The binder covers a mostly helical surface of the bacterial protein GrpE. Hydrophobic side chains run along its length, with a few polar and charged groups at the edges. The starting design is a 64-residue minibinder that lays two helices and their connecting loop against this surface. All structures and outcomes described here are computed predictions, and none comes from an assay.

Target sequence: MPKDKTVHHKKDRTSTSDQPKTDAKGKAAVDYHQVAEQLAAENAHIQQQVAELTEALQRERADAVNLRRRNDEQVASLHSTVKAGIIKDLLPVIDNFERALQHIPPELADNDFVKGVEGIVKQFAKTLADLGVERIKTVGEPFDPHVHEAVSMEEGDGKQEIVCEELQSGYCMGSEVIRHAMVRVKS

Starting binder: SPSWRIRAYRKALELLREALEFLDRSPGYDDEIYDDLKESVERVERRIERKLGRVLAEEARRRR

Computed backbone of the complex, before any changes:
């Protein structure tokens, strides 16, 4: 309880000639030296309590800062996880539409269905871009195992590993690779 | 925020539904290719609808 103490502050009255006067029952008059010692002890106790509460408060503040930082990190991780999950769910559809386009007979190139499928693939790409998802660059790029998965190696000039064919598209969101691009590499 | 999740799911659903509308209106040149495309879109649409439904139910509980 933060109520006032029962000991009252008194003016500092010192008297070297002040002898306690005993009353009818032998009780001495108020001993200001003894009251001053009591007040000093209570002050020291209160100051110790303030120090302890101050330390506890600092620990609680540090804990709150750490909890808030950890919570912010968890929220950011959840947002990234949900985005990646949605994209991974969409990938099979994207793959099927792209596969349908890869083997179009020449006599069907102007077919309305084929043109519509091309339009849908473009809309997939736009939706992915709106979500911050980029297609991994492949053909003509140096092979990079961080974003490419090589399923075969063809003989080339032997100078450097270059992606020669994209077998399946890959996607990344910032530095996170959602799916590696499946490629054929020529060395 | 739950609103960002809901918006992302809705964007994905809009895309899938546009693809279904196109497939429903267009005579396919190859029935097998048409059926494969339609089945994959429908399967993924249902999965995303279920995920969105769970997020919306979760949001409704928090607002009570």
């Amino acid at each position: 309880m933060p109520k006032d103490k029962t000991v009252h502050h008194k003016k500092d009255r010192t008297s070297t000639s002040d002898q306690p006067k005993t009353d009818a029952k032998g009780k001495a008059a108020v001993d200001y030296h003894q009251v001053a010692e009591q007040l000093a002890a209570e002050n020291a106790h209160i100051q110790q309590q303030v120090a302890e509460l101050t330390e506890a408060l600092q620990r609680e503040r540090a804990d709150a800062v750490n909890l808030r930082r950890r919570n912010d990190e968890q929220v950011a991780s959840l947002h990234s996880t949900v985005k990646a999950g949605i994209i991974k769910d969409l990938l099979p559809v994207i793959d099927n539409f792209e596969r349908a386009l890869q083997h179009i007979p020449p006599e069907l190139a102007d077919n309305d269905f084929v043109k519509g499928v091309e339009g849908i693939v473009k809309q997939f790409a736009k939706t992915l871009a709106d979500l911050g998802v980029e297609r991994i660059k492949t053909v003509g790029e140096p092979f990079d195992p961080h974003v490419h998965e090589a399923v075969s190696m063809e003989e080339g000039d032997g100078k450097q590993e270059i992606v020669c064919e994209e077998l399946q598209s890959g996607y990344c969101m910032g530095s996170e690779v959602i799916r590696h691009a499946m490629v054929r590499v020529k060395s | 925020s739950p609103s960002w999740r809901i918006r992302a799911y809705r964007k994905a659903l809009e895309l899938l539904r546009e693809a279904l509308e196109f497939l429903d209106r267009s005579p396919g040149y190859d029935d097998e290719i048409y059926d494969d495309l339609k089945e994959s879109v429908e399967r993924v649409e249902r999965r995303i609808e279920r995920k969105l439904g769970r997020v919306l139910a979760e949001e409704a509980r928090r607002r009570r």

The binder's first helix runs from target V82 and I86, past L90, to I120 and F113. Its second helix lies along target D89, V93, N96 and F97. Each mutant is built on, and compared with, the best design so far, called the template. All changes are in the binder.

## Mutant 1: D31G, Y34R

D31G and Y34R, both early in the second helix, are predicted to boost binding greatly. Position 31 has no lasting contact with the target as either aspartate or glycine. Position 34 rests against target F113 before and after, which arginine can do with its long stem and flat, charged tip. Elsewhere, binder I48 reaches target L90, and binder K11 loses its salt bridge to target D130.

These contacts do not explain so large a gain. Both changes make the binder more positive, which might suit the nearby acidic target residue D112, but neither is tested alone. This mutant becomes the template.

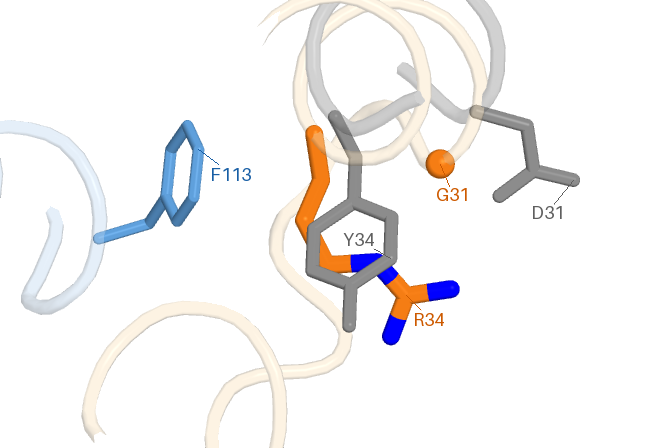
Y34R and D31G are shown with target F113, with old side chains in gray, new ones in orange and target residues in blue. Dashes in these pictures mark polar contacts in a single prediction; some don't hold up in repeat predictions, and the text doesn't count them.

## Mutant 2: L23N, I33L, S40R

With L23N, I33L and S40R, the modelled interaction gets much weaker. In the template, L23 on the first helix lies against target F113. On the second helix, I33 grazes target A100 and F113, and S40 hydrogen-bonds to target N96. The mutant has no reliable placement, so its contacts are unknown. Asparagine may be too polar beside F113, or arginine too bulky in place of serine.

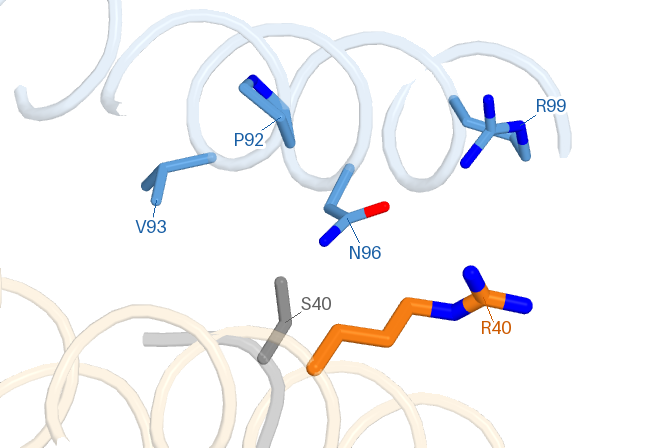
S40R is shown near target P92, V93, N96 and R99.

## Mutant 3: R5H, A8L, Y9D

R5H, A8L and Y9D, near the start of the first helix, make the design far less likely to bind, by the model. Originally R5 meets target V82, while Y9 covers target I86 and A8 just reaches it. No dependable complex emerges. Y9D is a plausible cause, since it replaces a ring on a hydrophobic surface with a small charged group.

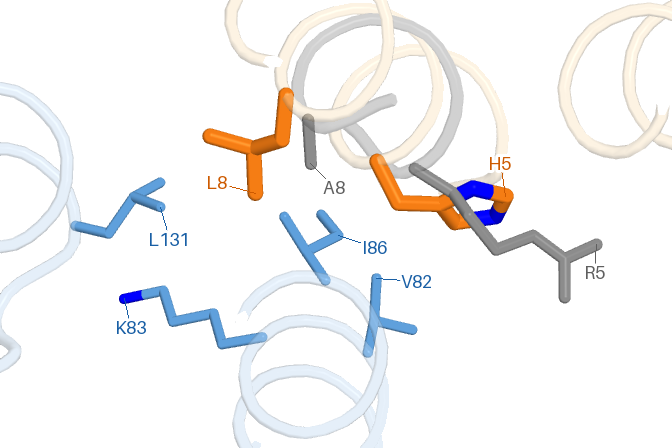
A8L and R5H are shown near target V82, K83, I86 and L131.

## Mutant 4: F22H, L23A, I48F

The modelled interface deteriorates sharply with F22H, L23A and I48F. Late in the first helix, F22 sits against target F113, G116 and I120, and L23 helps cover F113. On the second helix, I48 meets target D89 and L90. The mutant's position is uncertain. Glycine has no side chain, so G116 leaves room for a ring to lie close to the target helix. Histidine and alanine offer this patch less hydrophobic surface, while F48 may crowd the other end.

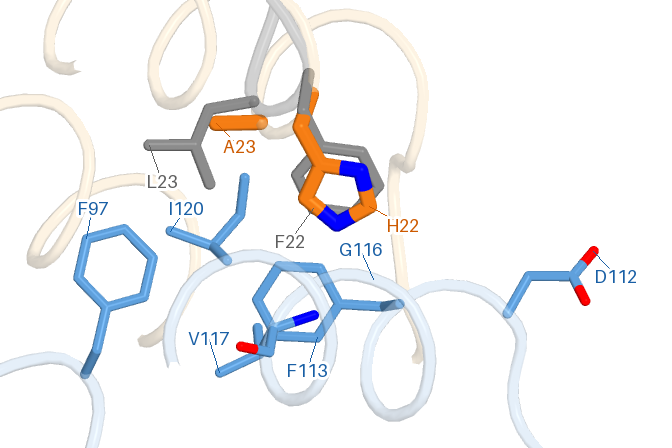
F22H and L23A are shown near target F97, F113, G116, V117 and I120.

## Mutant 5: A8V, S26L, L37K

A8V, S26L and L37K are predicted to impair binding severely. In the template, A8 skims target I86, the loop residue S26 touches target F113, and L37 on the second helix nestles against target N96, F97 and A100. The model cannot place the mutant with confidence. L37K is a likely contributor, because burying a lysine there would strip water from its charge.

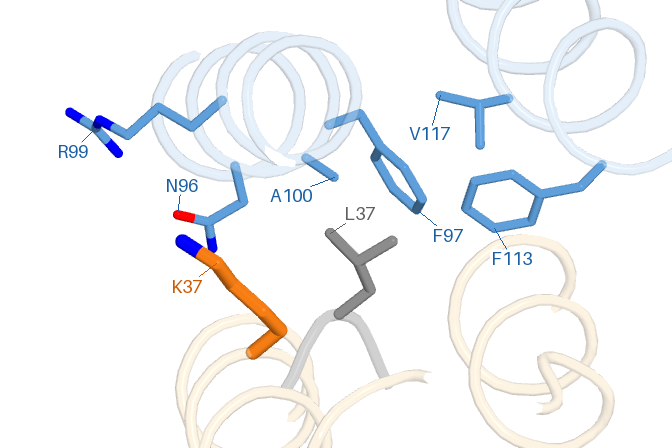
L37K is shown near target N96, F97, R99, A100 and F113.

## Mutant 6: V41D, I48E

V41D and I48E put acids on the second helix, and the modelled interaction weakens greatly, leaving no well-defined complex. V41 normally touches target F97, and I48 lies against target D89 and L90. Both carboxylates would therefore face hydrophobic residues, and E48 could also be repelled by D89.

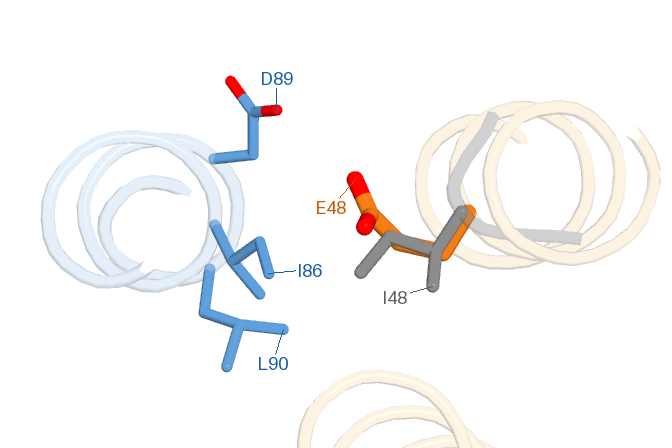
I48E is shown near target I86, D89 and L90.

## Mutant 7: W4G, R5L, F22T

W4G, R5L and F22T are predicted to diminish binding substantially. At the tip of the first helix, W4 rests on target H79 and V82 and hydrogen-bonds to H79. Glycine gives up all of this, although binder S1 gains a backbone hydrogen bond to H79. L5 still touches V82. T22 keeps target G116 and I120 but loses F113. Binder K11 and I48 also lose contact with target T127 and D89, respectively. Removing a large ring from each end of the helix probably loosens its hold.

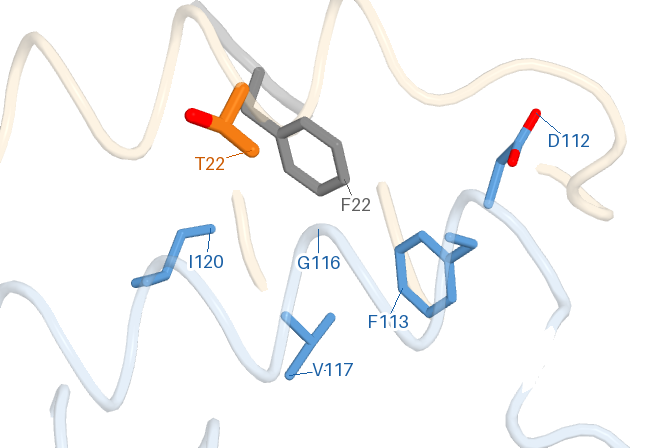
F22T is shown near target F113, G116, V117 and I120.

## Mutant 8: F22P, S40A

By the model, a design carrying F22P and S40A is much less likely to bind. Its placement is unreliable, but the chemistry suggests reasons. Proline removes the ring that covers target F113, G116 and I120, and it can distort a helix because it lacks a backbone NH. Alanine has no hydroxyl to maintain the hydrogen bond from S40 to target N96.

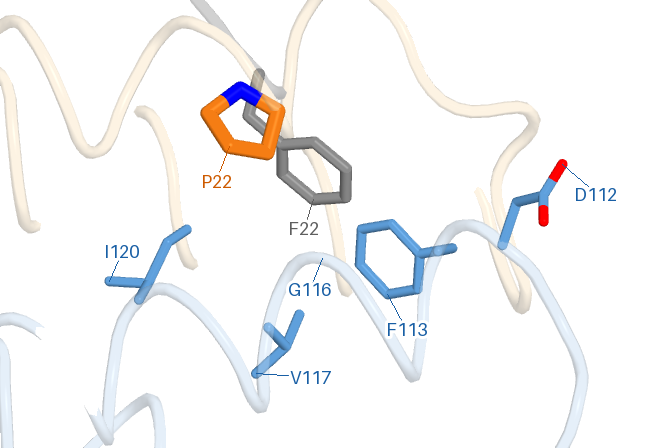
F22P is shown near target F113, G116, V117 and I120.

## Mutant 9: F22Y, R34E

F22Y and R34E bring a steep deterioration in the modelled interface. Y22 retains target G116 and I120 and gains hydrogen bonds to the backbone of D112 and G116, but no longer lies against F113. E34 still touches F113, as arginine does. Farther away, binder A12 and I48 both lose target L90.

New hydrogen bonds need not be a net gain, since the same groups could otherwise bond to water. The lost hydrophobic contacts may matter more, or the charge reversal at 34 may be unfavorable.

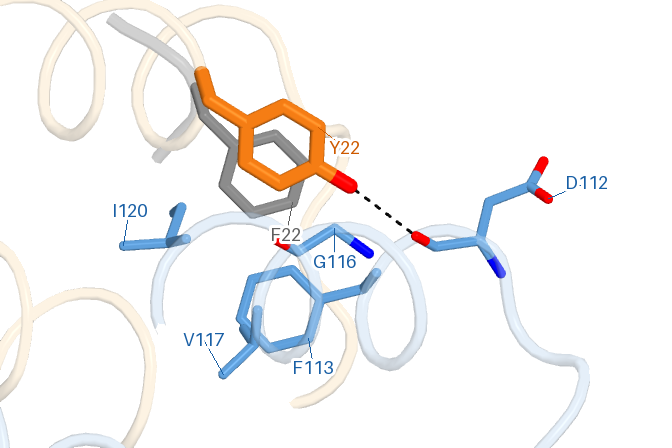
F22Y is shown near target D112, F113, G116 and I120.

## Mutant 10: L16I, L37K

The pair L16I and L37K is predicted to impair binding heavily, and no trustworthy arrangement is found. L16, midway along the first helix, normally meets target L90 and V93. Isoleucine is similarly hydrophobic but branches nearer the backbone and may fit differently. L37K also appears in mutant 5, which strengthens the suspicion that the site beside target F97 and A100 does not suit a charge.

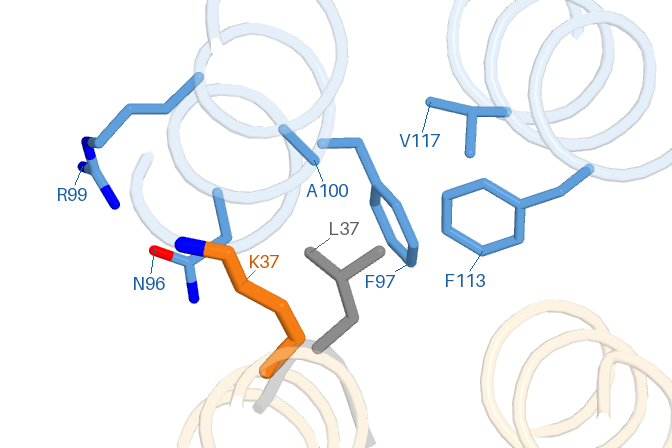
L37K is shown near target N96, F97, A100 and V117.

## Mutant 11: F22H, S26I, V44N

After F22H, S26I and V44N, the modelled interaction is far weaker. The binder shifts on the target. H22 keeps target F113 and G116 and exchanges I120 for V117, while I26 touches V114 as well as F113. On the second helix, V44 rests on target V93, whereas N44 hydrogen-bonds to N96 instead. Binder W4 leaves target H79 and V82 for I86 and L131. The more polar residues at 22 and 44 may seat the binder less well, despite the new contacts.

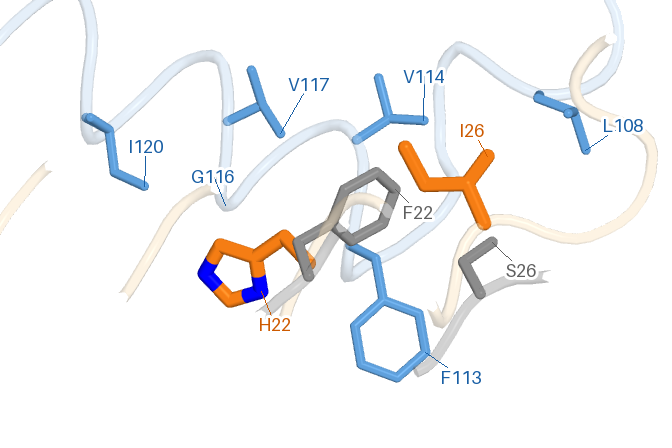
F22H and S26I are shown near target F113, V114, G116, V117 and I120, with the old binder laid onto the new pose.

## Mutant 12: W4Q, S40Q, V44D

W4Q, S40Q and V44D are predicted to diminish binding by a wide margin. Q4 loses the tryptophan's hold on target H79 and V82. Q40 still touches target N96 but hydrogen-bonds to R99 instead. D44 bonds to N96 while staying against V93, which puts a charge on a hydrophobic surface. Binder Y9 gains a hydrogen bond to target D89, L16 trades target L90 for F124, and K11 and L15 lose target T127. The added polar contacts apparently fail to repay the lost packing.

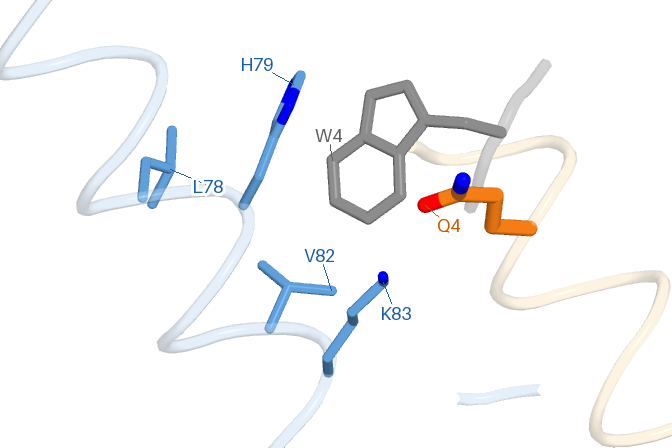
W4Q is shown near target L78, H79, V82 and K83.

## Mutant 13: F22L, V44L

With F22L and V44L, binding becomes much less likely in the model, which finds no convincing position for the binder. Both changes preserve hydrophobicity, so shape may be the issue. Leucine lacks the flat face that F22 presents to target F113, G116 and I120, and it extends farther than V44 does at target V93.

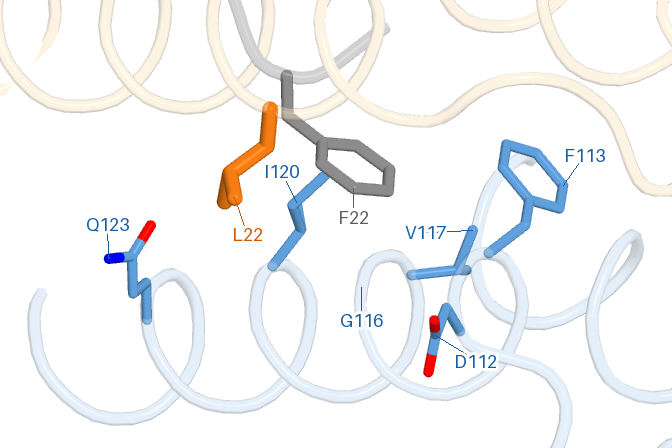
F22L is shown near target F113, G116, I120 and Q123.

## Mutant 14: E18V, V41M

The modelled interface deteriorates greatly on introducing E18V and V41M. E18, on the first helix, only brushes target Q123, and valine makes no lasting contact. M41 adds target V93 to the F97 contact that valine makes. Binder A19 also reaches F97, and R5 reaches target I86, but W4 leaves target H79 and V82 for L131. The longer methionine may alter how the helices sit, although the local contacts do not account for the drop.

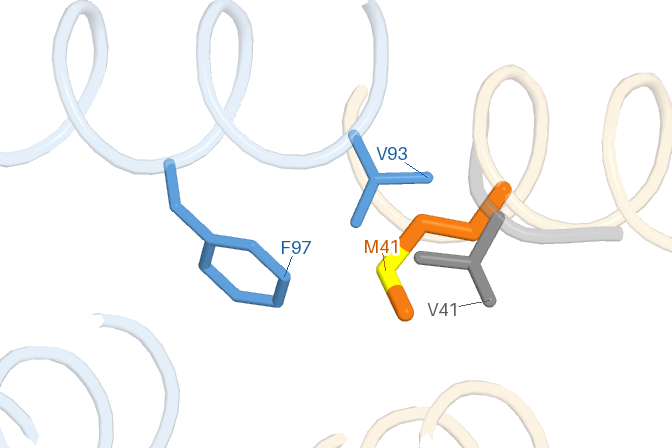
V41M is shown near target V93 and F97.

## Mutant 15: A8V, F22I, K51N

Together, A8V, F22I and K51N are predicted to impair binding considerably. V8 sits more fully against target I86 than alanine does. I22, however, loses target F113 while keeping G116 and I120. Late in the second helix, N51 only grazes target D89, where lysine forms a salt bridge, and binder I48 loses D89 too. The losses at F113 and D89 probably outweigh any gain at I86.

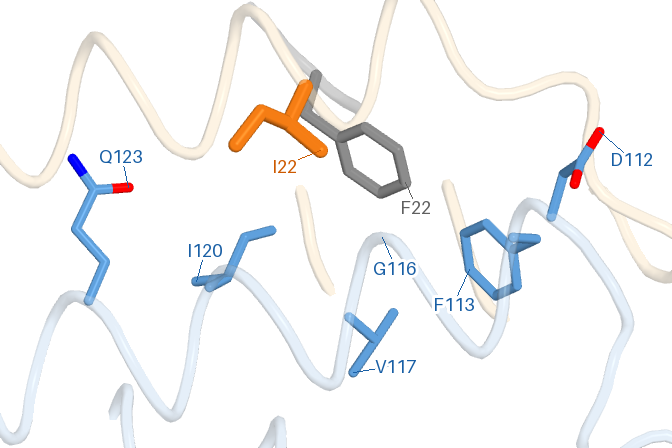
F22I is shown near target F113, G116, V117 and I120.

## Mutant 16: W4Y, R5A, A8M

W4Y, R5A and A8M are predicted to improve binding. Y4 keeps a ring against target H79 and V82, though without the hydrogen bond, and A5 still touches V82. Where A8 hardly reaches target I86, M8 lies against V82, I86 and L131. Binder K11 loses target T127, and I48 loses target L90.

The flexible methionine plausibly fills spare hydrophobic space, but it cannot be credited separately from its partners. Earlier mutants with leucine or valine here carry other changes that could mask a benefit. This mutant becomes the template.

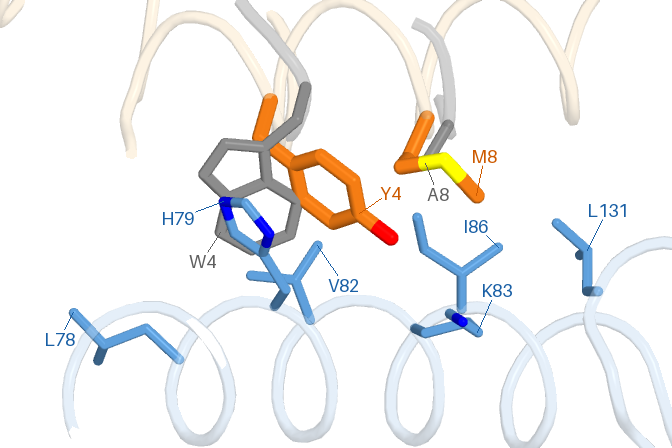
W4Y and A8M are shown near target H79, V82, I86 and L131.

## The resulting design

Mutant 16 is the best design overall, carrying W4Y, R5A, A8M, D31G and Y34R. It is predicted to bind far better than the starting design, with a confidently modelled interface.

Final binder: SPSYAIRMYRKALELLREALEFLDRSPGYDGEIRDDLKESVERVERRIERKLGRVLAEEARRRR

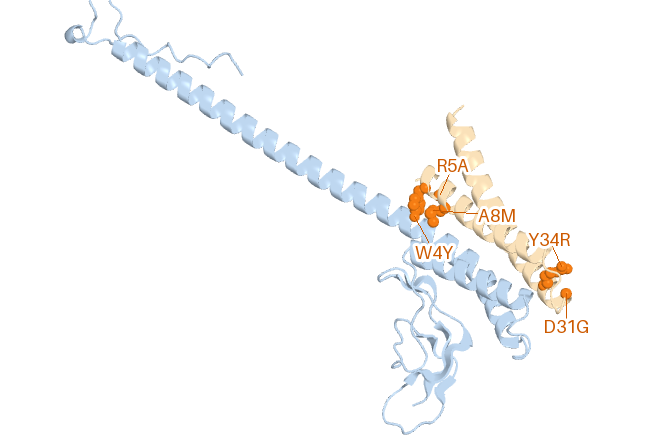
The whole final complex is shown with the target in pale blue, the binder in pale orange and side chains that differ from the start as orange spheres.

## What this surface wants

The predictions favor continuous hydrophobic cover along the binder's first helix: a ring at 4 against target H79 and V82, methionine at 8 reaching I86 and L131, and Y9, A12, L15, L16 and A19 along the stretch from target I86 to I120. They favor phenylalanine at 22, over target F113, G116 and I120, with binder L23, S26, Y29 and R34 also gathered around F113.

On the second helix, they favor the compact hydrophobic side chains of L37, V41, V44 and I48, facing the target from A100 and F97 to V93, L90 and D89. Polar groups fit at the edges, where binder S40 bonds to target N96, E18 bonds to Q123, and R47 and K51 pair with D89.

Every mutant combines changes, so these preferences are inferences. The predictions argue against replacing F22, stripping the ring from position 4, placing charges at 9, 37, 41, 44 or 48, and trading close hydrophobic packing for extra hydrogen bonds.